# Reading a nanobody interface on a bacterial HPt domain

A histidine stands out on one helix of this binding site, beside a stretch of small residues and a neighboring helix rich in hydrophobic side chains. The target is a bacterial HPt domain-containing protein, and the binder is a nanobody. Every structure described here, and every gain, loss or tie, is a computational estimate rather than a measurement.

Target sequence: MNALKWDREFAMEQAADDRELLQELLTIFKDSLQADVLLIEQGLEEESPSKVCSAAHSIKGASASLGIMGIKELALIIEEESRAGGLETARLKLPELQSLLHQVQNL

Starting nanobody: EVQLVESGGGLVQPGRSLTLSCAASGFTLDDYLTGWYRQAPGKQRELVAAILHRFVSYADSVKGRFTISRDNAKNSIYLQMNSLRPEDTALYYCAAWVFDPAFKNYWGQGTQVTVSS

Numbering runs sequentially along each chain and follows no antibody scheme. Each trial makes one mutation in the baseline, the best nanobody so far.

## Trial 1: D31R

Problem: Binder D31, in CDR1, hydrogen-bonds to target H57 and rests against it, while its backbone bonds to that of target A62. What does arginine do here?

Solution: It underperforms in silico, and D31 stays. No reliable binding pose emerges, perhaps because a long, positive side chain cannot replace aspartate as the histidine's partner.

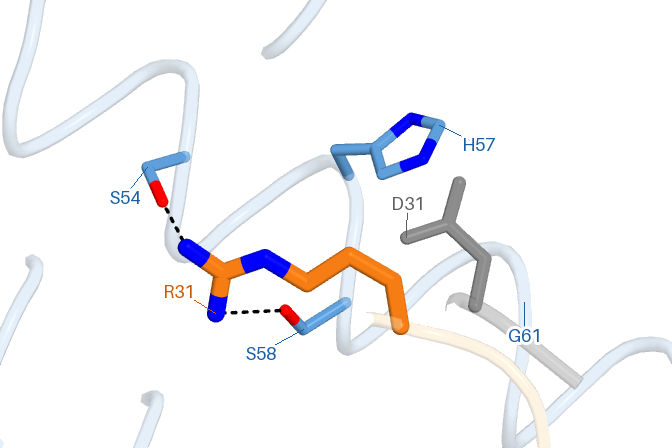
D31R beside target S54, H57, S58 and G61, with the old side chain gray, the new one orange and target residues blue. Here and below, any dashes link polar atoms that lie close in one sampled model; the discussion ignores those that don't recur across predictions.

## Trial 2: W97I

Problem: Binder W97, in CDR3, lies against target Q14, L25 and S65, with a backbone hydrogen bond to S65. How does isoleucine compare?

Solution: The two perform about equally, so W97 remains. Isoleucine loses L25 but keeps the other contacts, suggesting that a smaller hydrophobic residue can do much of the job.

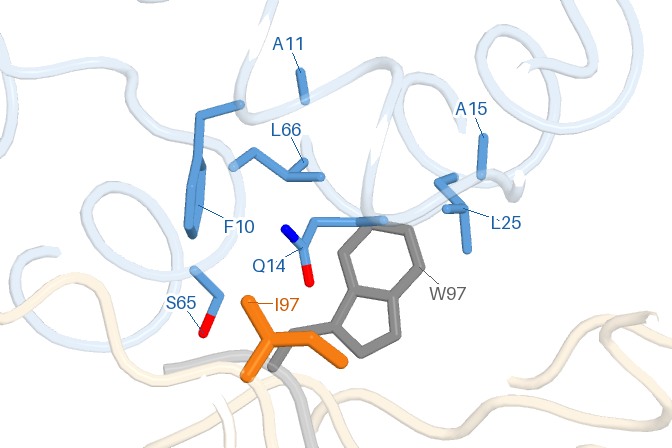
W97I among target Q14, L25, S65 and L66.

## Trial 3: W97L

Problem: What if leucine takes the place of binder W97 against target Q14, L25 and S65?

Solution: The variant ties with the baseline, which is kept. Leucine touches Q14 and L25 but gives up S65, hydrogen bond included. Each replacement drops different contacts, so neither the L25 nor the S65 contact seems essential at this position.

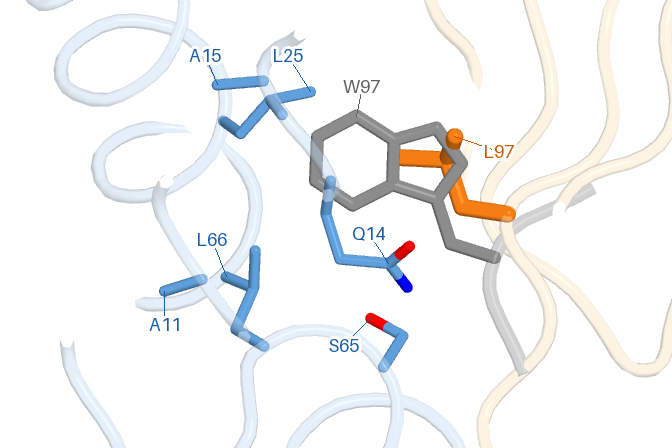
W97L among target Q14, A15, L25 and S65.

## Trial 4: L33R

Problem: In CDR1, binder L33 touches target L25, and its backbone hydrogen-bonds to target S65. What follows from a change to arginine?

Solution: The variant underperforms in silico and is set aside. Its placement on the target is uncertain. A likely cause is the cost of burying a large, charged group among hydrophobic residues.

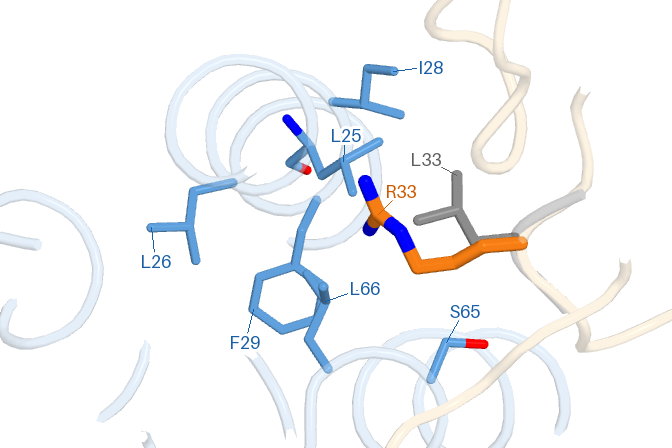
L33R, overlaid on the baseline's pose, near target L25, F29, S65 and L66.

## Trial 5: S57D

Problem: Binder S57, in CDR2, hydrogen-bonds to target E24 and contacts target I28. How does aspartate fare?

Solution: The effect is neutral, and S57 stays. Aspartate still meets I28 but trades the hydrogen bond for a like charge near E24, while binder L33 gains contact with I28. The added packing may offset the repulsion.

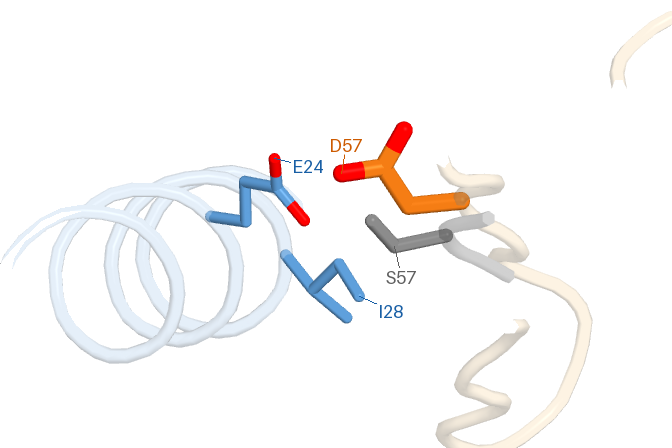
S57D next to target E24 and I28.

## Trial 6: R54S

Problem: Binder R54, in CDR2, only grazes target A35. What happens when it becomes serine?

Solution: Performance is about level, leaving the baseline unchanged. Serine makes no lasting contact with the target, and the arginine probably contributes little to begin with.

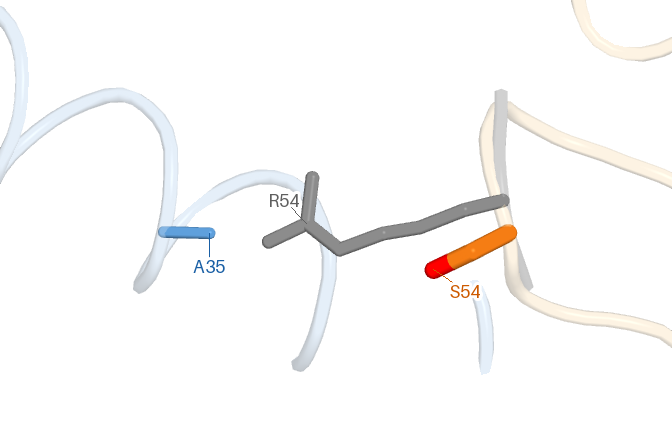
R54S near target A35.

## Trial 7: A50K

Problem: Binder A50, in CDR2, sits just within reach of target L25 and I28. What is the effect of lysine?

Solution: Lysine underperforms in silico, so alanine is retained. The complex has no dependable modelled arrangement. The space over these hydrophobic residues is probably too tight and too nonpolar for a long, charged chain.

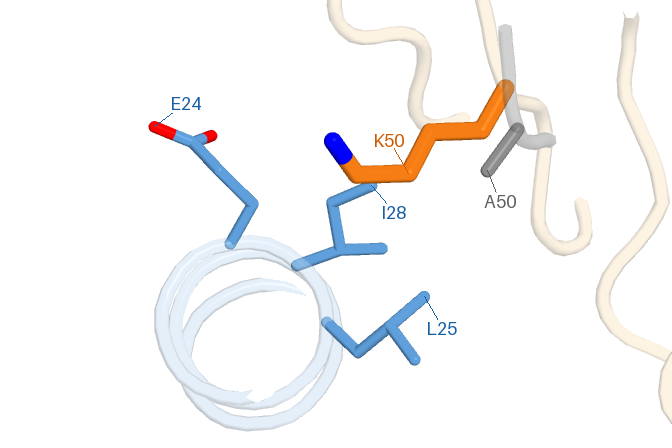
A50K facing target E24, L25 and I28.

## Trial 8: K104E

Problem: Binder K104, in CDR3, brushes target F10. What does reversing its charge with glutamate do?

Solution: K104E outperforms the baseline in silico and is carried forward. Glutamate has no steady partner on the target. Elsewhere, binder F99 gains target D7 and G67, and binder F55 loses target D31. Removing a positive charge might let CDR3 settle differently, though no direct contact explains the gain.

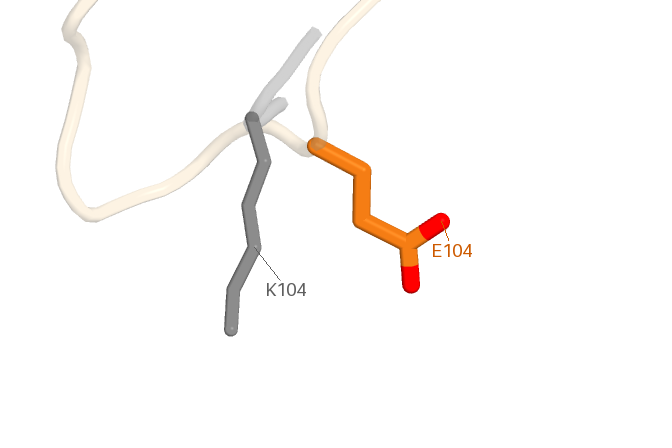
K104E, with the earlier binder overlaid on the variant's pose and no target residue close enough to draw.

## Trial 9: D31K

Problem: Binder D31 still leans on target H57 and hydrogen-bonds to it. How does lysine behave at this CDR1 position?

Solution: It underperforms by a wide margin in silico, and D31 is kept. As with arginine, no convincing pose is found. Both mutations remove a hydrogen-bond acceptor and bring positive charge near target K60, either of which could explain the losses.

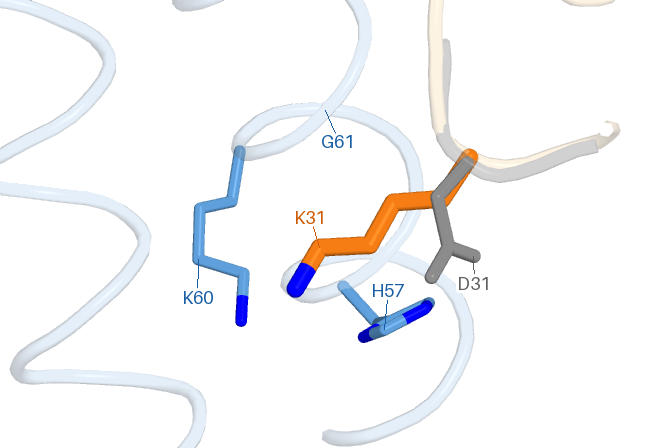
D31K, overlaid on the baseline's pose, beside target H57, K60 and G61.

## Trial 10: F55S

Problem: The ring of binder F55, in CDR2, lies across target I28 and S32. What comes of replacing it with serine?

Solution: The variant outperforms in silico and becomes the baseline. Serine keeps only the I28 contact, and binder F99 lets go of target G67. Since fewer contacts accompany a better result, the bulky ring may be an awkward fit here.

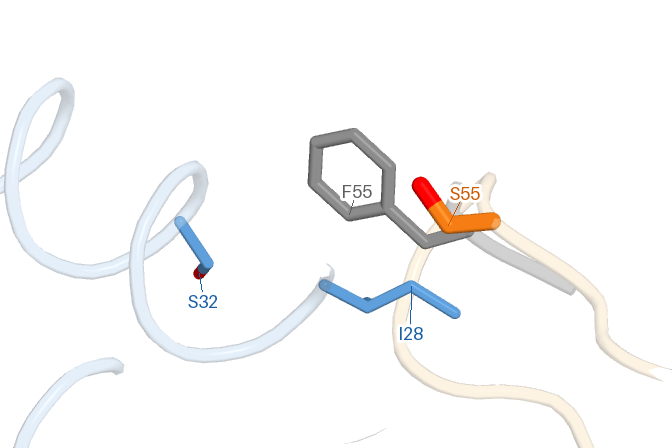
F55S against target I28 and S32.

## Trial 11: L33I

Problem: Binder L33 meets target L25 with its side chain and target S65 with its backbone. Does the isomer isoleucine make a difference in CDR1?

Solution: Isoleucine outperforms leucine in silico and joins the baseline. It keeps the backbone hydrogen bond and now nestles against target S65 and L66, while binder S57 gains target L21. Branching nearer the backbone seems to fit better, without the charge that arginine brings.

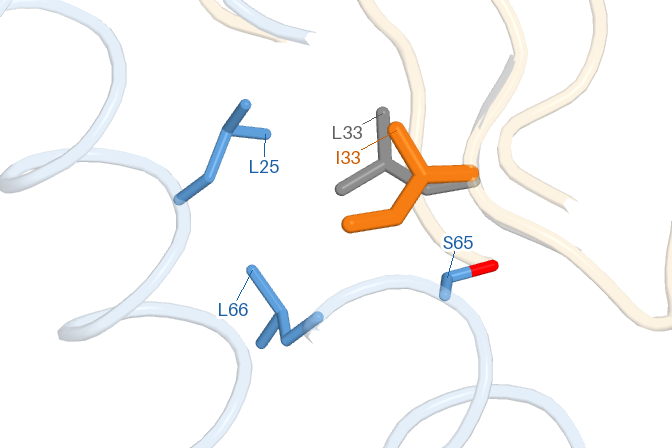
L33I among target L25, S65 and L66.

## Trial 12: A102S

Problem: Binder A102, in CDR3, has no persistent contact with the target. What does serine's added hydroxyl change?

Solution: The result is a tie, so A102 stays. Serine also makes no steady contact. In the binder's framework, Y37 gains target A16 and R45 loses a hydrogen bond to the backbone of target E13, changes that may cancel.

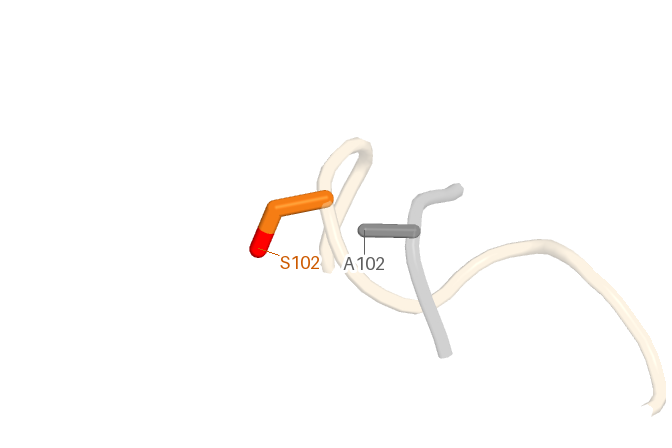
A102S, with no target residue near enough to show.

## Trial 13: H53Y

Problem: In the current baseline, binder H53 in CDR2 hydrogen-bonds to target S32 and S58. How does tyrosine compare?

Solution: Tyrosine underperforms heavily in silico and is dropped. It presses on target S58 and A62, and the nanobody shifts. New contacts form with target S65 and L66, but binder D31 loses target H57 and binder I33 loses its backbone bond to S65. The larger ring probably pushes CDR1 out of position.

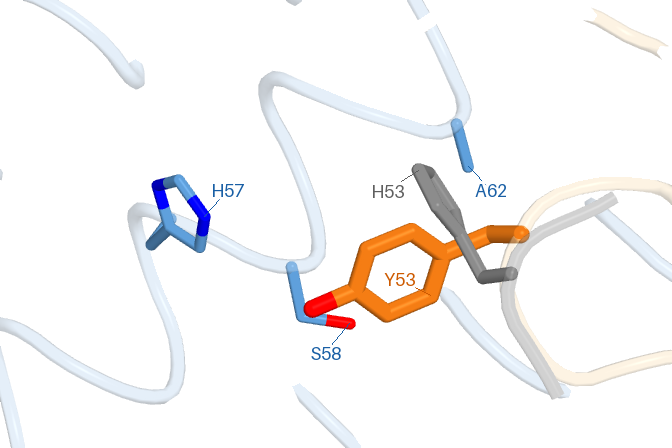
H53Y near target H57, S58 and A62, with the baseline overlaid on the variant's pose.

## Trial 14: D30S

Problem: Binder D30, in CDR1, makes no steady contact with the target. What happens with serine in its place?

Solution: D30S outperforms in silico and is adopted. Serine likewise has no stable partner, and binder H53 loses its hydrogen bond to target S32. The contacts do not explain this improvement.

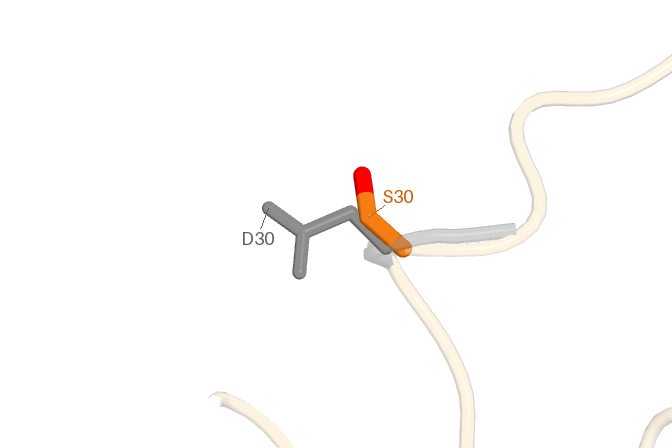
D30S, with no target residue within drawing range.

## Trial 15: V56M

Problem: Binder V56, in CDR2, lightly touches target I28. What does the longer methionine do?

Solution: It roughly matches the baseline, and valine remains. Methionine also only skims I28, so its extra length probably points away from the interface.

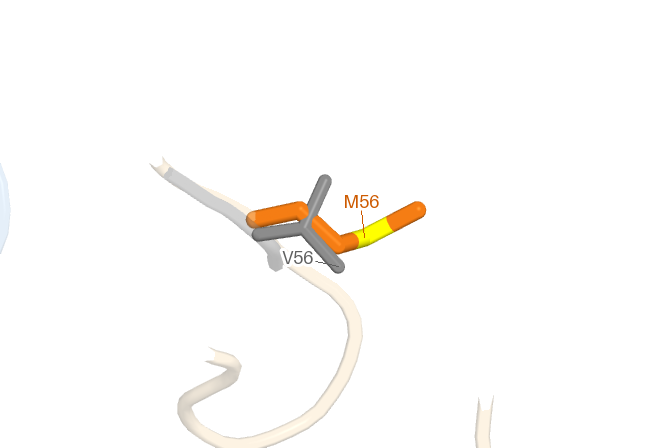
V56M, with no target residue close enough to appear.

## Trial 16: S55D

Problem: Binder S55, in CDR2, rests on target I28. How does the design respond to aspartate?

Solution: It underperforms sharply in silico, so serine stays. Aspartate still touches I28, but the pose moves. Binder H53 settles against target S58, G61 and A62, while binder D31 leaves target H57 and binder I33 loses its bond to target S65. Since phenylalanine and serine both allow the pose, charge is the likelier problem than size, possibly through repulsion from the target's own D31.

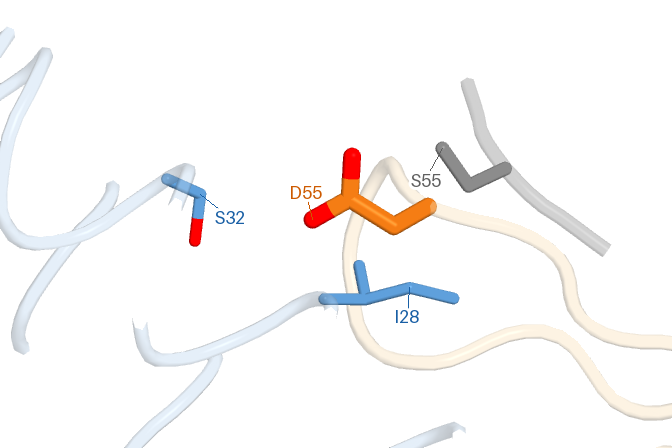
S55D beside target I28 and S32.

## Trial 17: L52V

Problem: Binder L52, in CDR2, fits against target I28, F29 and A62. What is the effect of shortening it to valine?

Solution: Valine greatly underperforms in silico, and L52 is kept. No trustworthy pose results. Valine is still hydrophobic, so this patch apparently needs leucine's reach and shape as well.

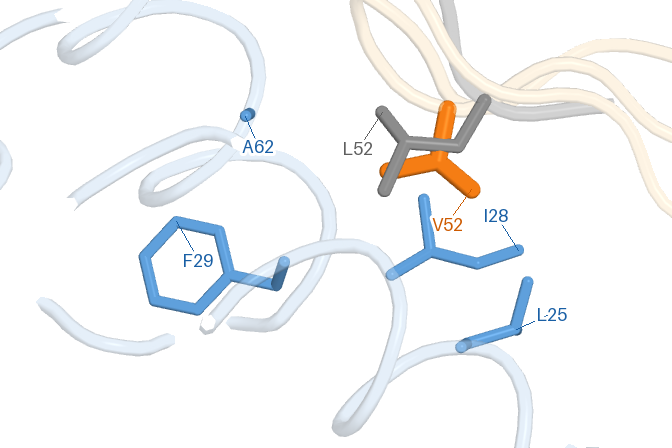
L52V among target L25, I28, F29 and A62.

## The resulting design

The best design carries D30S+L33I+F55S+K104E and far outperforms the starting nanobody in silico.

Final sequence: EVQLVESGGGLVQPGRSLTLSCAASGFTLSDYITGWYRQAPGKQRELVAAILHRSVSYADSVKGRFTISRDNAKNSIYLQMNSLRPEDTALYYCAAWVFDPAFENYWGQGTQVTVSS

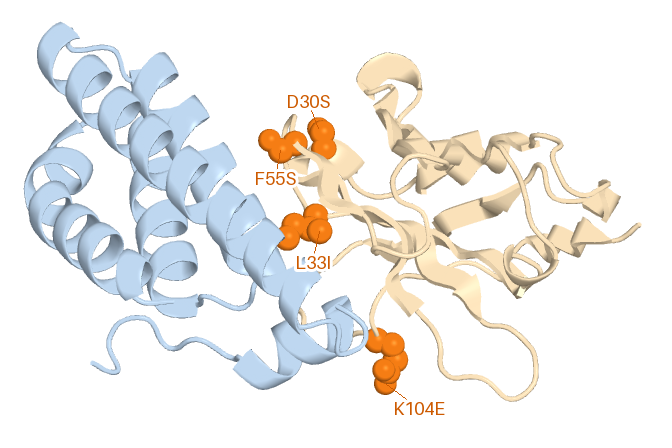
The whole final complex, with the target pale blue, the binder pale orange and the side chains that differ from the start as orange spheres.

## What this target wants from a binder

The predictions favor a closely fitted hydrophobic center. Binder L52 reaches target I28, F29 and A62, binder I33 covers target L25, S65 and L66 in the final model, and the small binder A50 lies over L25. In CDR3, W97 spreads across target residues including Q14, L25 and S65, although isoleucine or leucine does about as well in the starting design. Binder F99 extends the packing to target D7, F10 and M69.

Around this center, the models favor aspartate at binder position 31, paired with target H57, and a backbone hydrogen bond from binder position 33 to target S65. The framework adds contacts that no trial tests directly: Y37 and R45 bond to the backbone of target Q14 and E13, and K63 forms a salt bridge with target E24. Serine is preferred at binder positions 30 and 55 and glutamate at 104, though 30 and 104 make no steady target contact.

In the binder, the predictions argue against long, positive side chains at 31, 33 and 50, shortening L52 to valine, enlarging H53 to tyrosine, and placing a negative charge at 55.